User: What is the target, and where is its site?

Model: It is a DUF3764 domain-containing protein from a Gammaproteobacteria bacterium. The site spans helices, strands and loops, with a hydrophobic patch beside several glutamates.

User: Here is the target: MTKVIVRVEVEDVEHWKRGFVTHAELFLKQAVTLVYWGVGEENKLAACFETTDIDAFMEVMASPDTAEAMADDGIIEESVEVYVADTIFDPNS

And the starting antibody Fv: VH: QVQLVQSGAEVKKPGSSVKVSCKASGGTLTGDYMHWVRQAPGQGLEWIGRIDRKKGKANYNQKFKGRATITADKSTSTAYMELSSLRSEDTAVYYCARLAGYVTGALQYWGQGTLVTVSS VL: QIQLTQSPSSLSASVGDRVTITCSASSSSSNFYWYQQKPGKAPKAWIYYVSFLQSGVPSRFSGSGSGTDYTLTISSLQPEDFATYYCQQKGSNSYTFGGGTKVEIK

A model of the two together, with the target as the first chain:
């Protein structure tokens, strides 16, 4: 189980929200088992994904279908940041 | 298949300007950014700048600010890079390049390169 | 401003050798990439986000690193791997390339 954080900036948060809920087929191909997202200031968002197949996840992220979905959702291209959390640190262990 | 086709080689005198074109065609082109990178003979890659083709806004490597001008023509899917006050050290192959999509972050599509030679 | 120091600048190796190329950044980021370039050709995107291979890149290639130190490794060098490799890091408004590592046949 791998966690992936994706940070983006969007043109319009409400437009993005409507698009984001339409990507179930992509998330299935990405082996996504859980997703959270939150909105920060200035149209900045983060989504946290859990996946059972990080290689499939990253391959689909790099695909033309995902690029089209991101464009449709109004994501600003050069704003996308991806962080793969493959090491879990518990500060109380 | 995405293709980036650049204008032909140029020979310029010191102190003049050059304008290289890059036309995008084919495939599904998502995203609006076009990058310019140069490579002097026997040297490494050097990023010049990029343009957001939708908004017409360009960002530059500080080394080239004041000399480089990057523009785009949305109607022809063509980007341009102009370099002024040319010197012999500006002799290089100039590439246009772009991302494959929103996520990879790597410049995956490259033009064939345009050789610009600056000599007296 | 991001600065990348790539080493070695060149190396000679034989087919079958394990080859390691390093790149040190002035600041850390997962937005870190490798490119392969053969003479007379445009660079090819090779590894993205530190460790993920571009489509078609052989599994003998791997990328690793964290913080400011990054490595490209070829586990068993093949004749088609003789090329120059560049690291690259993306900042918010900048792209910085390393100086390159030329891999030559011994």
């Amino acid at each position: 189980m791998t966690k992936v954080i994706v940070r983006v900036e969007v043109e319009d948060v409400e437009h993005w929200k409507r698009g984001f809920v339409t990507h179930a087929e992509l998330f299935l191909k990405q082996a996504v088992t859980l997703v959270y997202w939150g909105v920060g200031e200035e149209n900045k968002l983060a989504a946290c994904f859990e996946t059972t197949d990080i290689d499939a996840f990253m391959e689909v992220m790099a695909s033309p279908d995902t690029a089209e979905a991101m464009a449709d959702d109004g994501i600003i291209e050069e704003s996308v940041e991806v962080y793969v959390a493959d090491t879990i640190f518990d500060p109380n262990s | 298949q995405v293709q980036l086709v650049q204008s032909g080689a140029e020979v310029k005198k010191p102190g003049s300007s050059v304008k290289v074109s890059c036309k995008a065609s084919g495939g599904t082109l998502t995203g609006d950014y076009m990058h310019w990178v140069r490579q002097a003979p026997g040297q490494g890659l050097e990023w010049i700048g990029r343009i957001d083709r939708k908004k017409g806004k360009a960002n530059y490597n500080q080394k080239f600010k004041g000399r480089a001008t990057i523009t785009a023509d949305k109607s022809t899917s063509t980007a341009y890079m102009e370099l002024s006050s040319l010197r012999s050290e500006d002799t290089a192959v100039y590439y246009c390049a772009r991302l494959a999509g929103y996520v990879t972050g790597a410049l995956q599509y490259w033009g064939q390169g345009t050789l610009v030679t600056v000599s007296s | 401003q991001i600065q990348l120091t790539q080493s070695p600048s060149s190396l000679s190796a034989s087919v079958g050798d394990r080859v390691t190329i390093t790149c040190s950044a002035s600041s850390s980021s997962s937005n870190f990439y490798w490119y392969q370039q053969k003479p007379g050709k445009a660079p090819k995107a090779w590894i993205y986000y530190v460790s993920f291979l571009q489509s078609g890149v052989p599994s003998r290639f791997s990328g690793s690193g964290s913080g400011t130190d990054y490595t490209l490794t070829i586990s068993s060098l093949q004749p088609e791997d003789f090329a120059t490799y560049y690291c690259q890091q993306k900042g918010s408004n900048s792209y910085t390339f390393g100086g390159g590592t030329k891999v030559e046949i011994k």

How are variants compared?

Model: Each is set against the current lead, the best design so far. All structures and effects are computed rather than measured, with outcomes resting on a prediction model's assessment of the interface. Numbering is sequential along each chain.

User: What does heavy R50F do?

Model: Heavy Arg50 lies against target Glu78 and forms a salt bridge with it. Predicted affinity decreases. The variant has no reliable pose, but losing the charge pair is a likely cause.

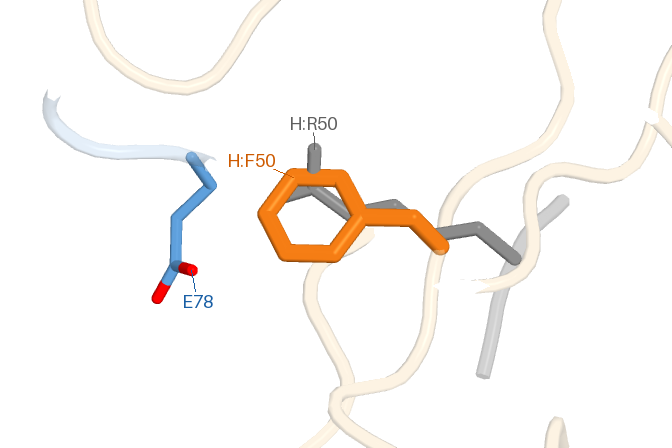
Heavy R50F beside target Glu78, with the old side chain gray, the new one orange and the target blue. Throughout, dashed lines are the polar contacts of just the one model drawn; the text follows the consensus of the predictions, so the two can differ.

User: And heavy Y102L?

Model: Heavy Tyr102 nestles among target Ala67, Met70, Ala71, Ile75, Ile76, Glu77 and Val80. Leucine is predicted to be damaging. Its placement is uncertain, though it probably cannot cover the same surface as a ring.

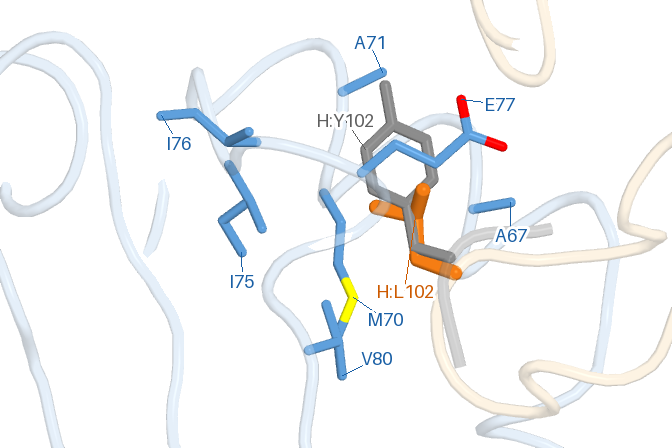
Heavy Y102L with target Met70, Ala71, Ile75 and Glu77.

User: What about heavy K54H?

Model: Heavy Lys54 forms a salt bridge with target Glu11. The variant is inferior by the score. No dependable structure emerges, but mostly neutral histidine would presumably pair less well with glutamate.

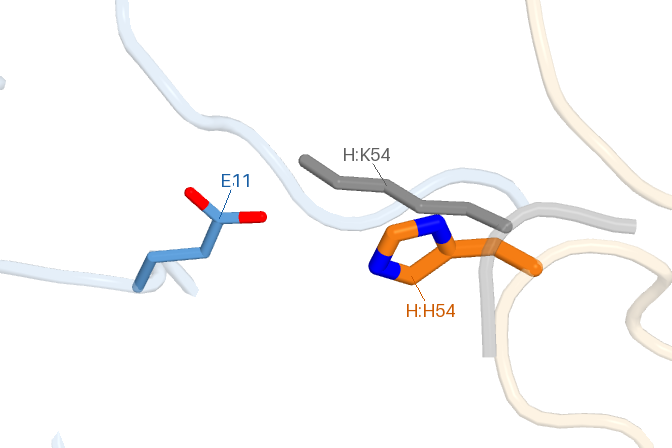
Heavy K54H with target Glu11.

User: How does heavy V103F fare?

Model: Heavy Val103, in CDR-H3, touches target Met61 and Met70. Predicted affinity increases, making this the current lead. Phenylalanine keeps Met61 and trades Met70 for target Met58 and Val82, probably filling the hydrophobic patch more fully.

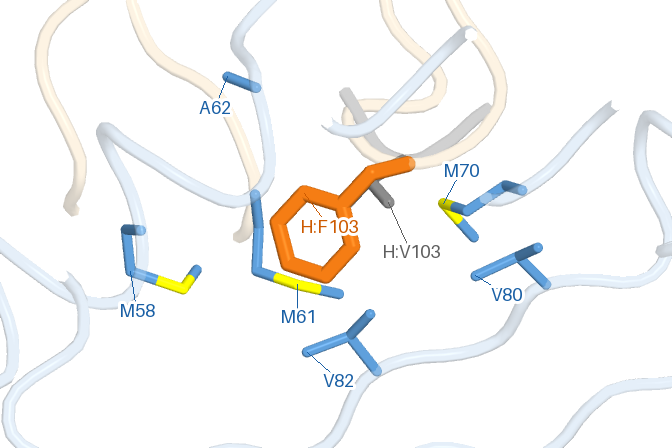
Heavy V103F with target Met58, Met61, Met70 and Val82.

User: And light Y48L?

Model: Light Tyr48, a framework residue, hydrogen bonds to the backbone of target Met58. The mutation is expected to reduce affinity sharply. The pose is unresolved, though losing both tyrosine's hydroxyl and its reach may matter.

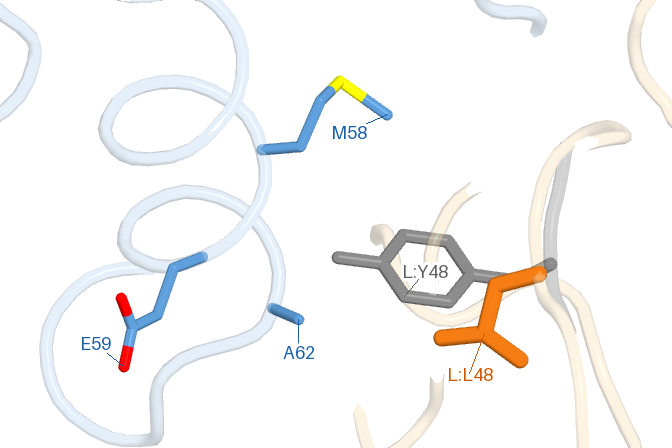
Light Y48L with target Met58, Glu59 and Ala62.

User: What happens with light N31F/F52R?

Model: Light Asn31 grazes target Val80, Glu81 and Val82, while light Phe52 rests on target Ile54, Met58 and Val84. The pair is predicted to be very damaging, and yields no trustworthy pose. Arginine may suit that hydrophobic surface poorly, but neither mutation is tested alone.

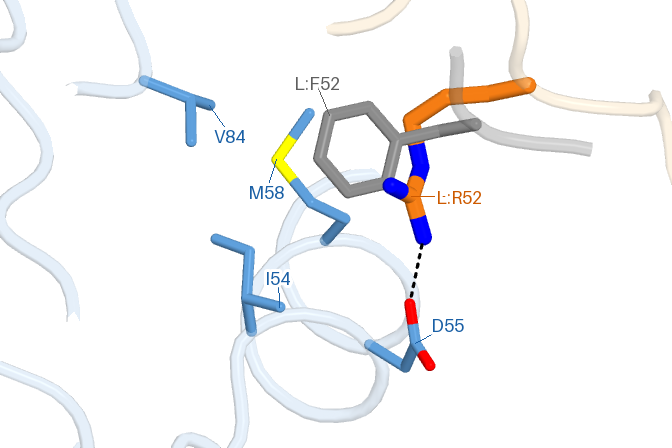
Light F52R with target Ile54, Met58 and Val84.

User: And light S30N?

Model: Light Ser30 hydrogen bonds to the backbone of target Val82. Asparagine is predicted to be tolerated, with no clear gain, so serine stays. The new side chain leans on target Tyr83, perhaps offsetting the lost bond.

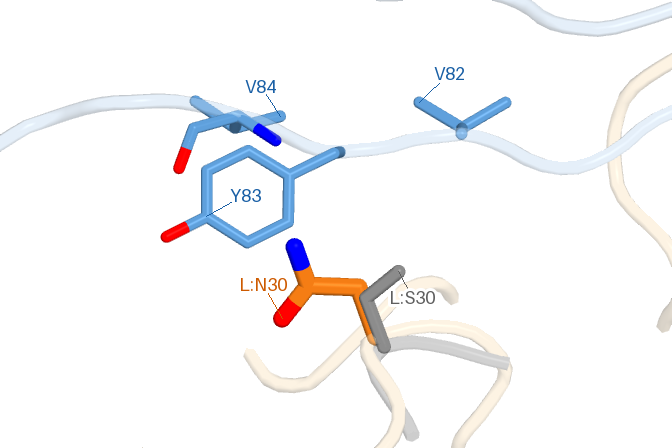
Light S30N with target Val82, Tyr83 and Val84.

User: What does heavy G105Q do?

Model: Heavy Gly105 makes no consistent target contact. Glutamine is expected to enhance affinity and joins the current lead. It hydrogen bonds to the backbone of target Glu77 and touches Val80. That apparently outweighs losses at target Met58, namely the bond from light Tyr48 and packing from light Tyr49.

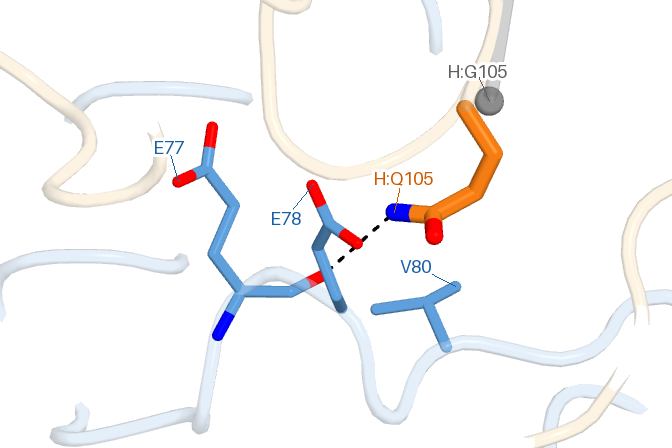
Heavy G105Q with target Glu77, Glu78 and Val80.

User: How about light K90M?

Model: Light Lys90 hydrogen bonds to the backbone of target Glu78. Predicted affinity decreases steeply. The complex cannot be modelled confidently, but methionine lacks the charged amino group that donates this bond, a plausible explanation.

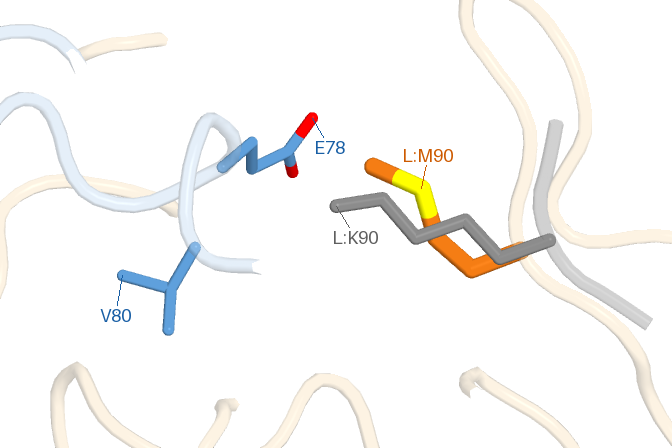
Light K90M with target Glu78 and Val80.

User: And light Y48S?

Model: In the current lead, light Tyr48 only brushes target Met58 and Ala62. Serine is inferior by the score. It makes no lasting target contact, and heavy Thr104 loses touch with Ala62. Given the leucine result too, tyrosine may help support CDR-H3.

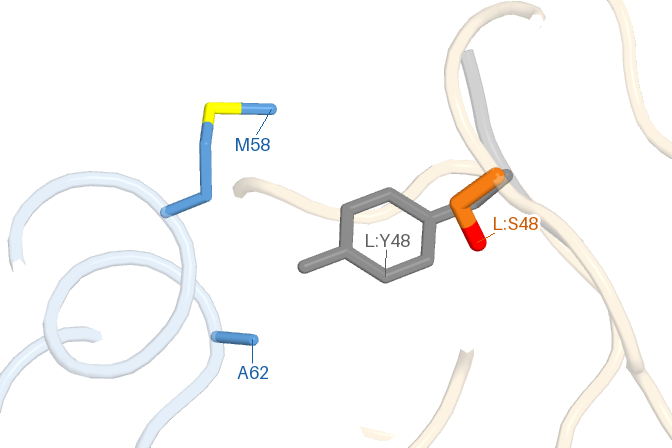
Light Y48S with target Met58 and Ala62.

User: What about heavy Y102F?

Model: Heavy Tyr102 now contacts target Ala67, Met70, Ala71, Ile75 and Glu77. Predicted affinity is essentially unchanged, and tyrosine stays. Phenylalanine covers similar ground, exchanging Ala67 for Ile76. Set beside leucine, this suggests the ring matters more than the hydroxyl.

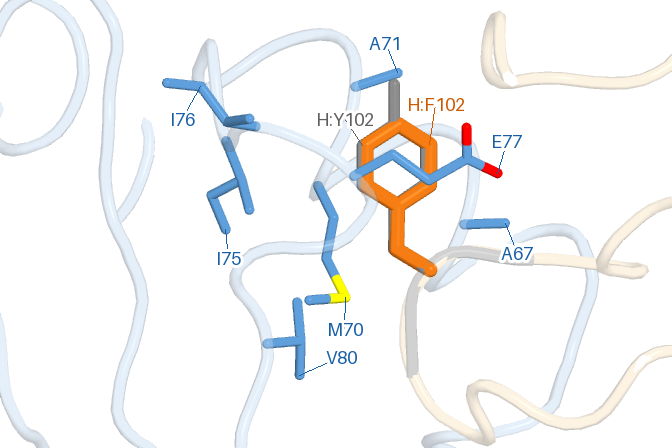
Heavy Y102F with target Ala67, Met70, Ile75 and Ile76.

User: And heavy G31F/light N31H?

Model: Heavy Gly31 skims target Glu77, and light Asn31 skims target Glu81 and Val82. The pair is about level by the score and is not kept. Light His31 meets target Glu81 and Tyr83 and bonds to the Val82 backbone, while heavy Phe31 finds no stable partner.

Elsewhere, heavy Leu29 reaches target Ala67 and heavy Arg98 forms a salt bridge with Glu77, but heavy Asp32 and Tyr33 lose their backbone bonds to that glutamate. Gains and losses may cancel.

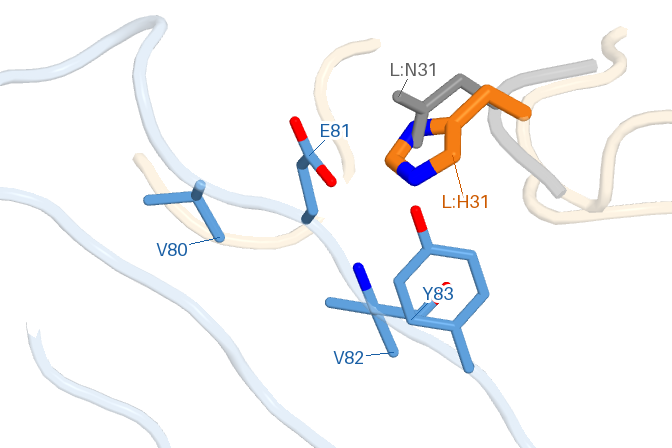
Light N31H with target Glu81, Val82 and Tyr83.

User: What does light N31Q do?

Model: Light Asn31 still makes only glancing contact with target Glu81 and Val82. Glutamine is predicted to be advantageous and enters the current lead. It lies against Glu81 and hydrogen bonds to the Val82 backbone, probably because the longer side chain brings its amide within reach.

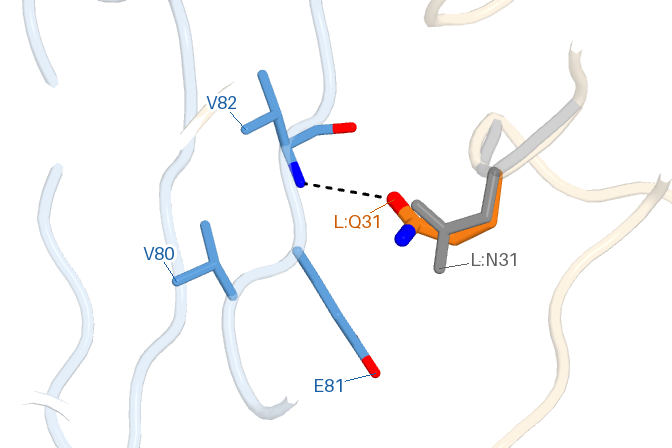
Light N31Q with target Val80, Glu81 and Val82.

User: And heavy Q105I?

Model: Heavy Gln105 bonds to the backbone of target Glu77 and touches Val80. The variant is far inferior by the score. Isoleucine contacts target Ala62 instead, and heavy His35 stops packing against target Glu78. As with glycine, the missing side-chain hydrogen bond is a likely weakness.

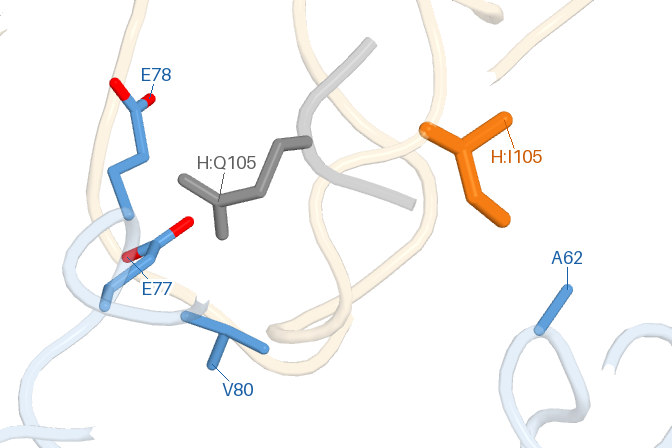
Heavy Q105I with target Ala62, Glu77, Glu78 and Val80.

User: How does heavy T104I/light Y95R fare?

Model: Heavy Thr104 rests on target Ala62, and light Tyr95 hydrogen bonds to target Glu78. Predicted affinity increases, so both mutations join the current lead. Ile104 keeps the Ala62 contact, and Arg95 forms a salt bridge with Glu78.

Heavy Arg98 also pairs with target Glu77, and light Lys90 gains packing against Glu78. Heavy Leu99 leaves Glu78, and heavy Lys54 loses its bridge to target Glu11. Better charge matching or a more hydrophobic contact could help, but the effects cannot be separated.

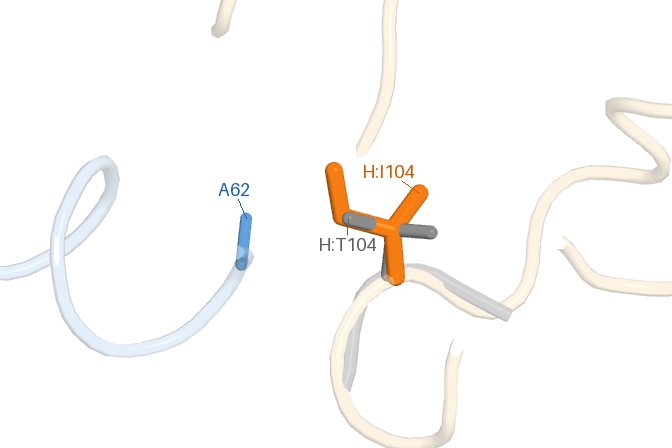
Heavy T104I with target Ala62.

User: What about heavy G31V/L99I?

Model: Heavy Gly31 scarcely reaches target Glu77, while heavy Leu99 sits against it. The pair is expected to reduce affinity. Both new residues touch Glu77, but its salt bridge with heavy Arg98 disappears and negatively charged heavy Asp32 comes close. Poorer electrostatics may be responsible, with neither mutation singled out.

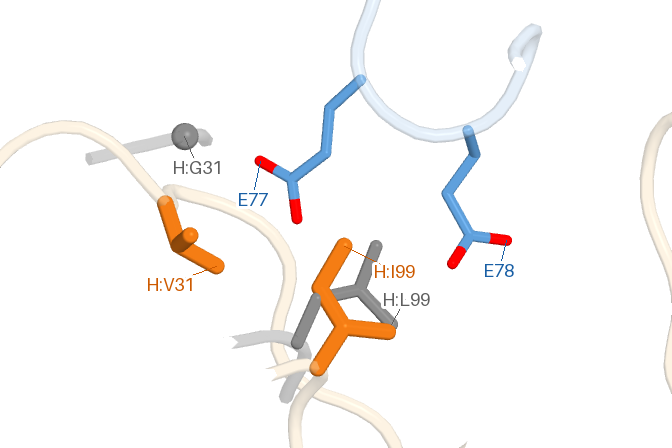
Heavy G31V/L99I with target Glu77 and Glu78.

User: And light Q31K?

Model: Light Gln31 touches target Glu81 and bonds to the Val82 backbone. Predicted affinity decreases. Lysine adds a salt bridge to Glu81, but neither it nor light Ser30 now bonds to Val82. Those backbone bonds seem worth more than the charge pair.

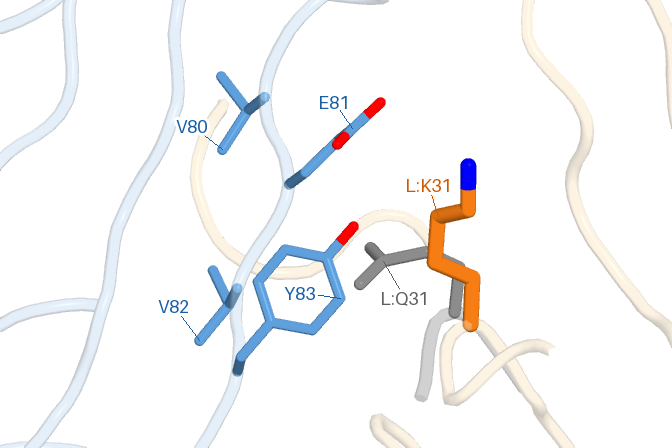
Light Q31K with target Glu81, Val82 and Tyr83.

User: Which design ranks highest overall?

Model: The one carrying heavy V103F/T104I/G105Q and light N31Q/Y95R, which is far superior to the start by the score and has a confidently predicted interface.

Its sequence is: VH: QVQLVQSGAEVKKPGSSVKVSCKASGGTLTGDYMHWVRQAPGQGLEWIGRIDRKKGKANYNQKFKGRATITADKSTSTAYMELSSLRSEDTAVYYCARLAGYFIQALQYWGQGTLVTVSS VL: QIQLTQSPSSLSASVGDRVTITCSASSSSSQFYWYQQKPGKAPKAWIYYVSFLQSGVPSRFSGSGSGTDYTLTISSLQPEDFATYYCQQKGSNSRTFGGGTKVEIK

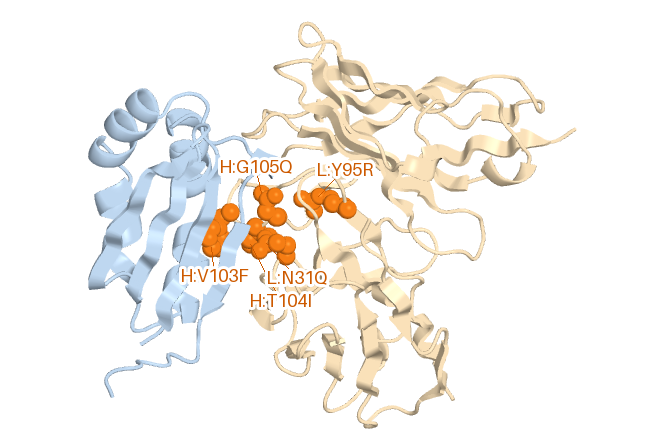
The whole final complex, with the target pale blue, the binder pale orange and side chains that differ from the start as orange spheres.

User: What does this target want from a binder?

Model: The predictions favor positive charges and hydrogen bond donors around target Glu77 and Glu78, supplied by heavy His35, Arg50, Arg98 and Gln105, light Lys90 and Arg95, and the backbone of heavy Asp32 and Tyr33. For the hydrophobic surface they favor aromatic rings at heavy 102 and 103, with light Phe52 alongside. At the backbone of target Val82, they favor a neutral donor with enough reach, such as light Gln31.

They disfavor removing the charge at heavy 50, heavy 54 or light 90, shrinking light Tyr48, and placing an aliphatic residue at heavy 102 or 105. Even at this acidic site, they argue against adding a salt bridge at the cost of bonds to the target's backbone.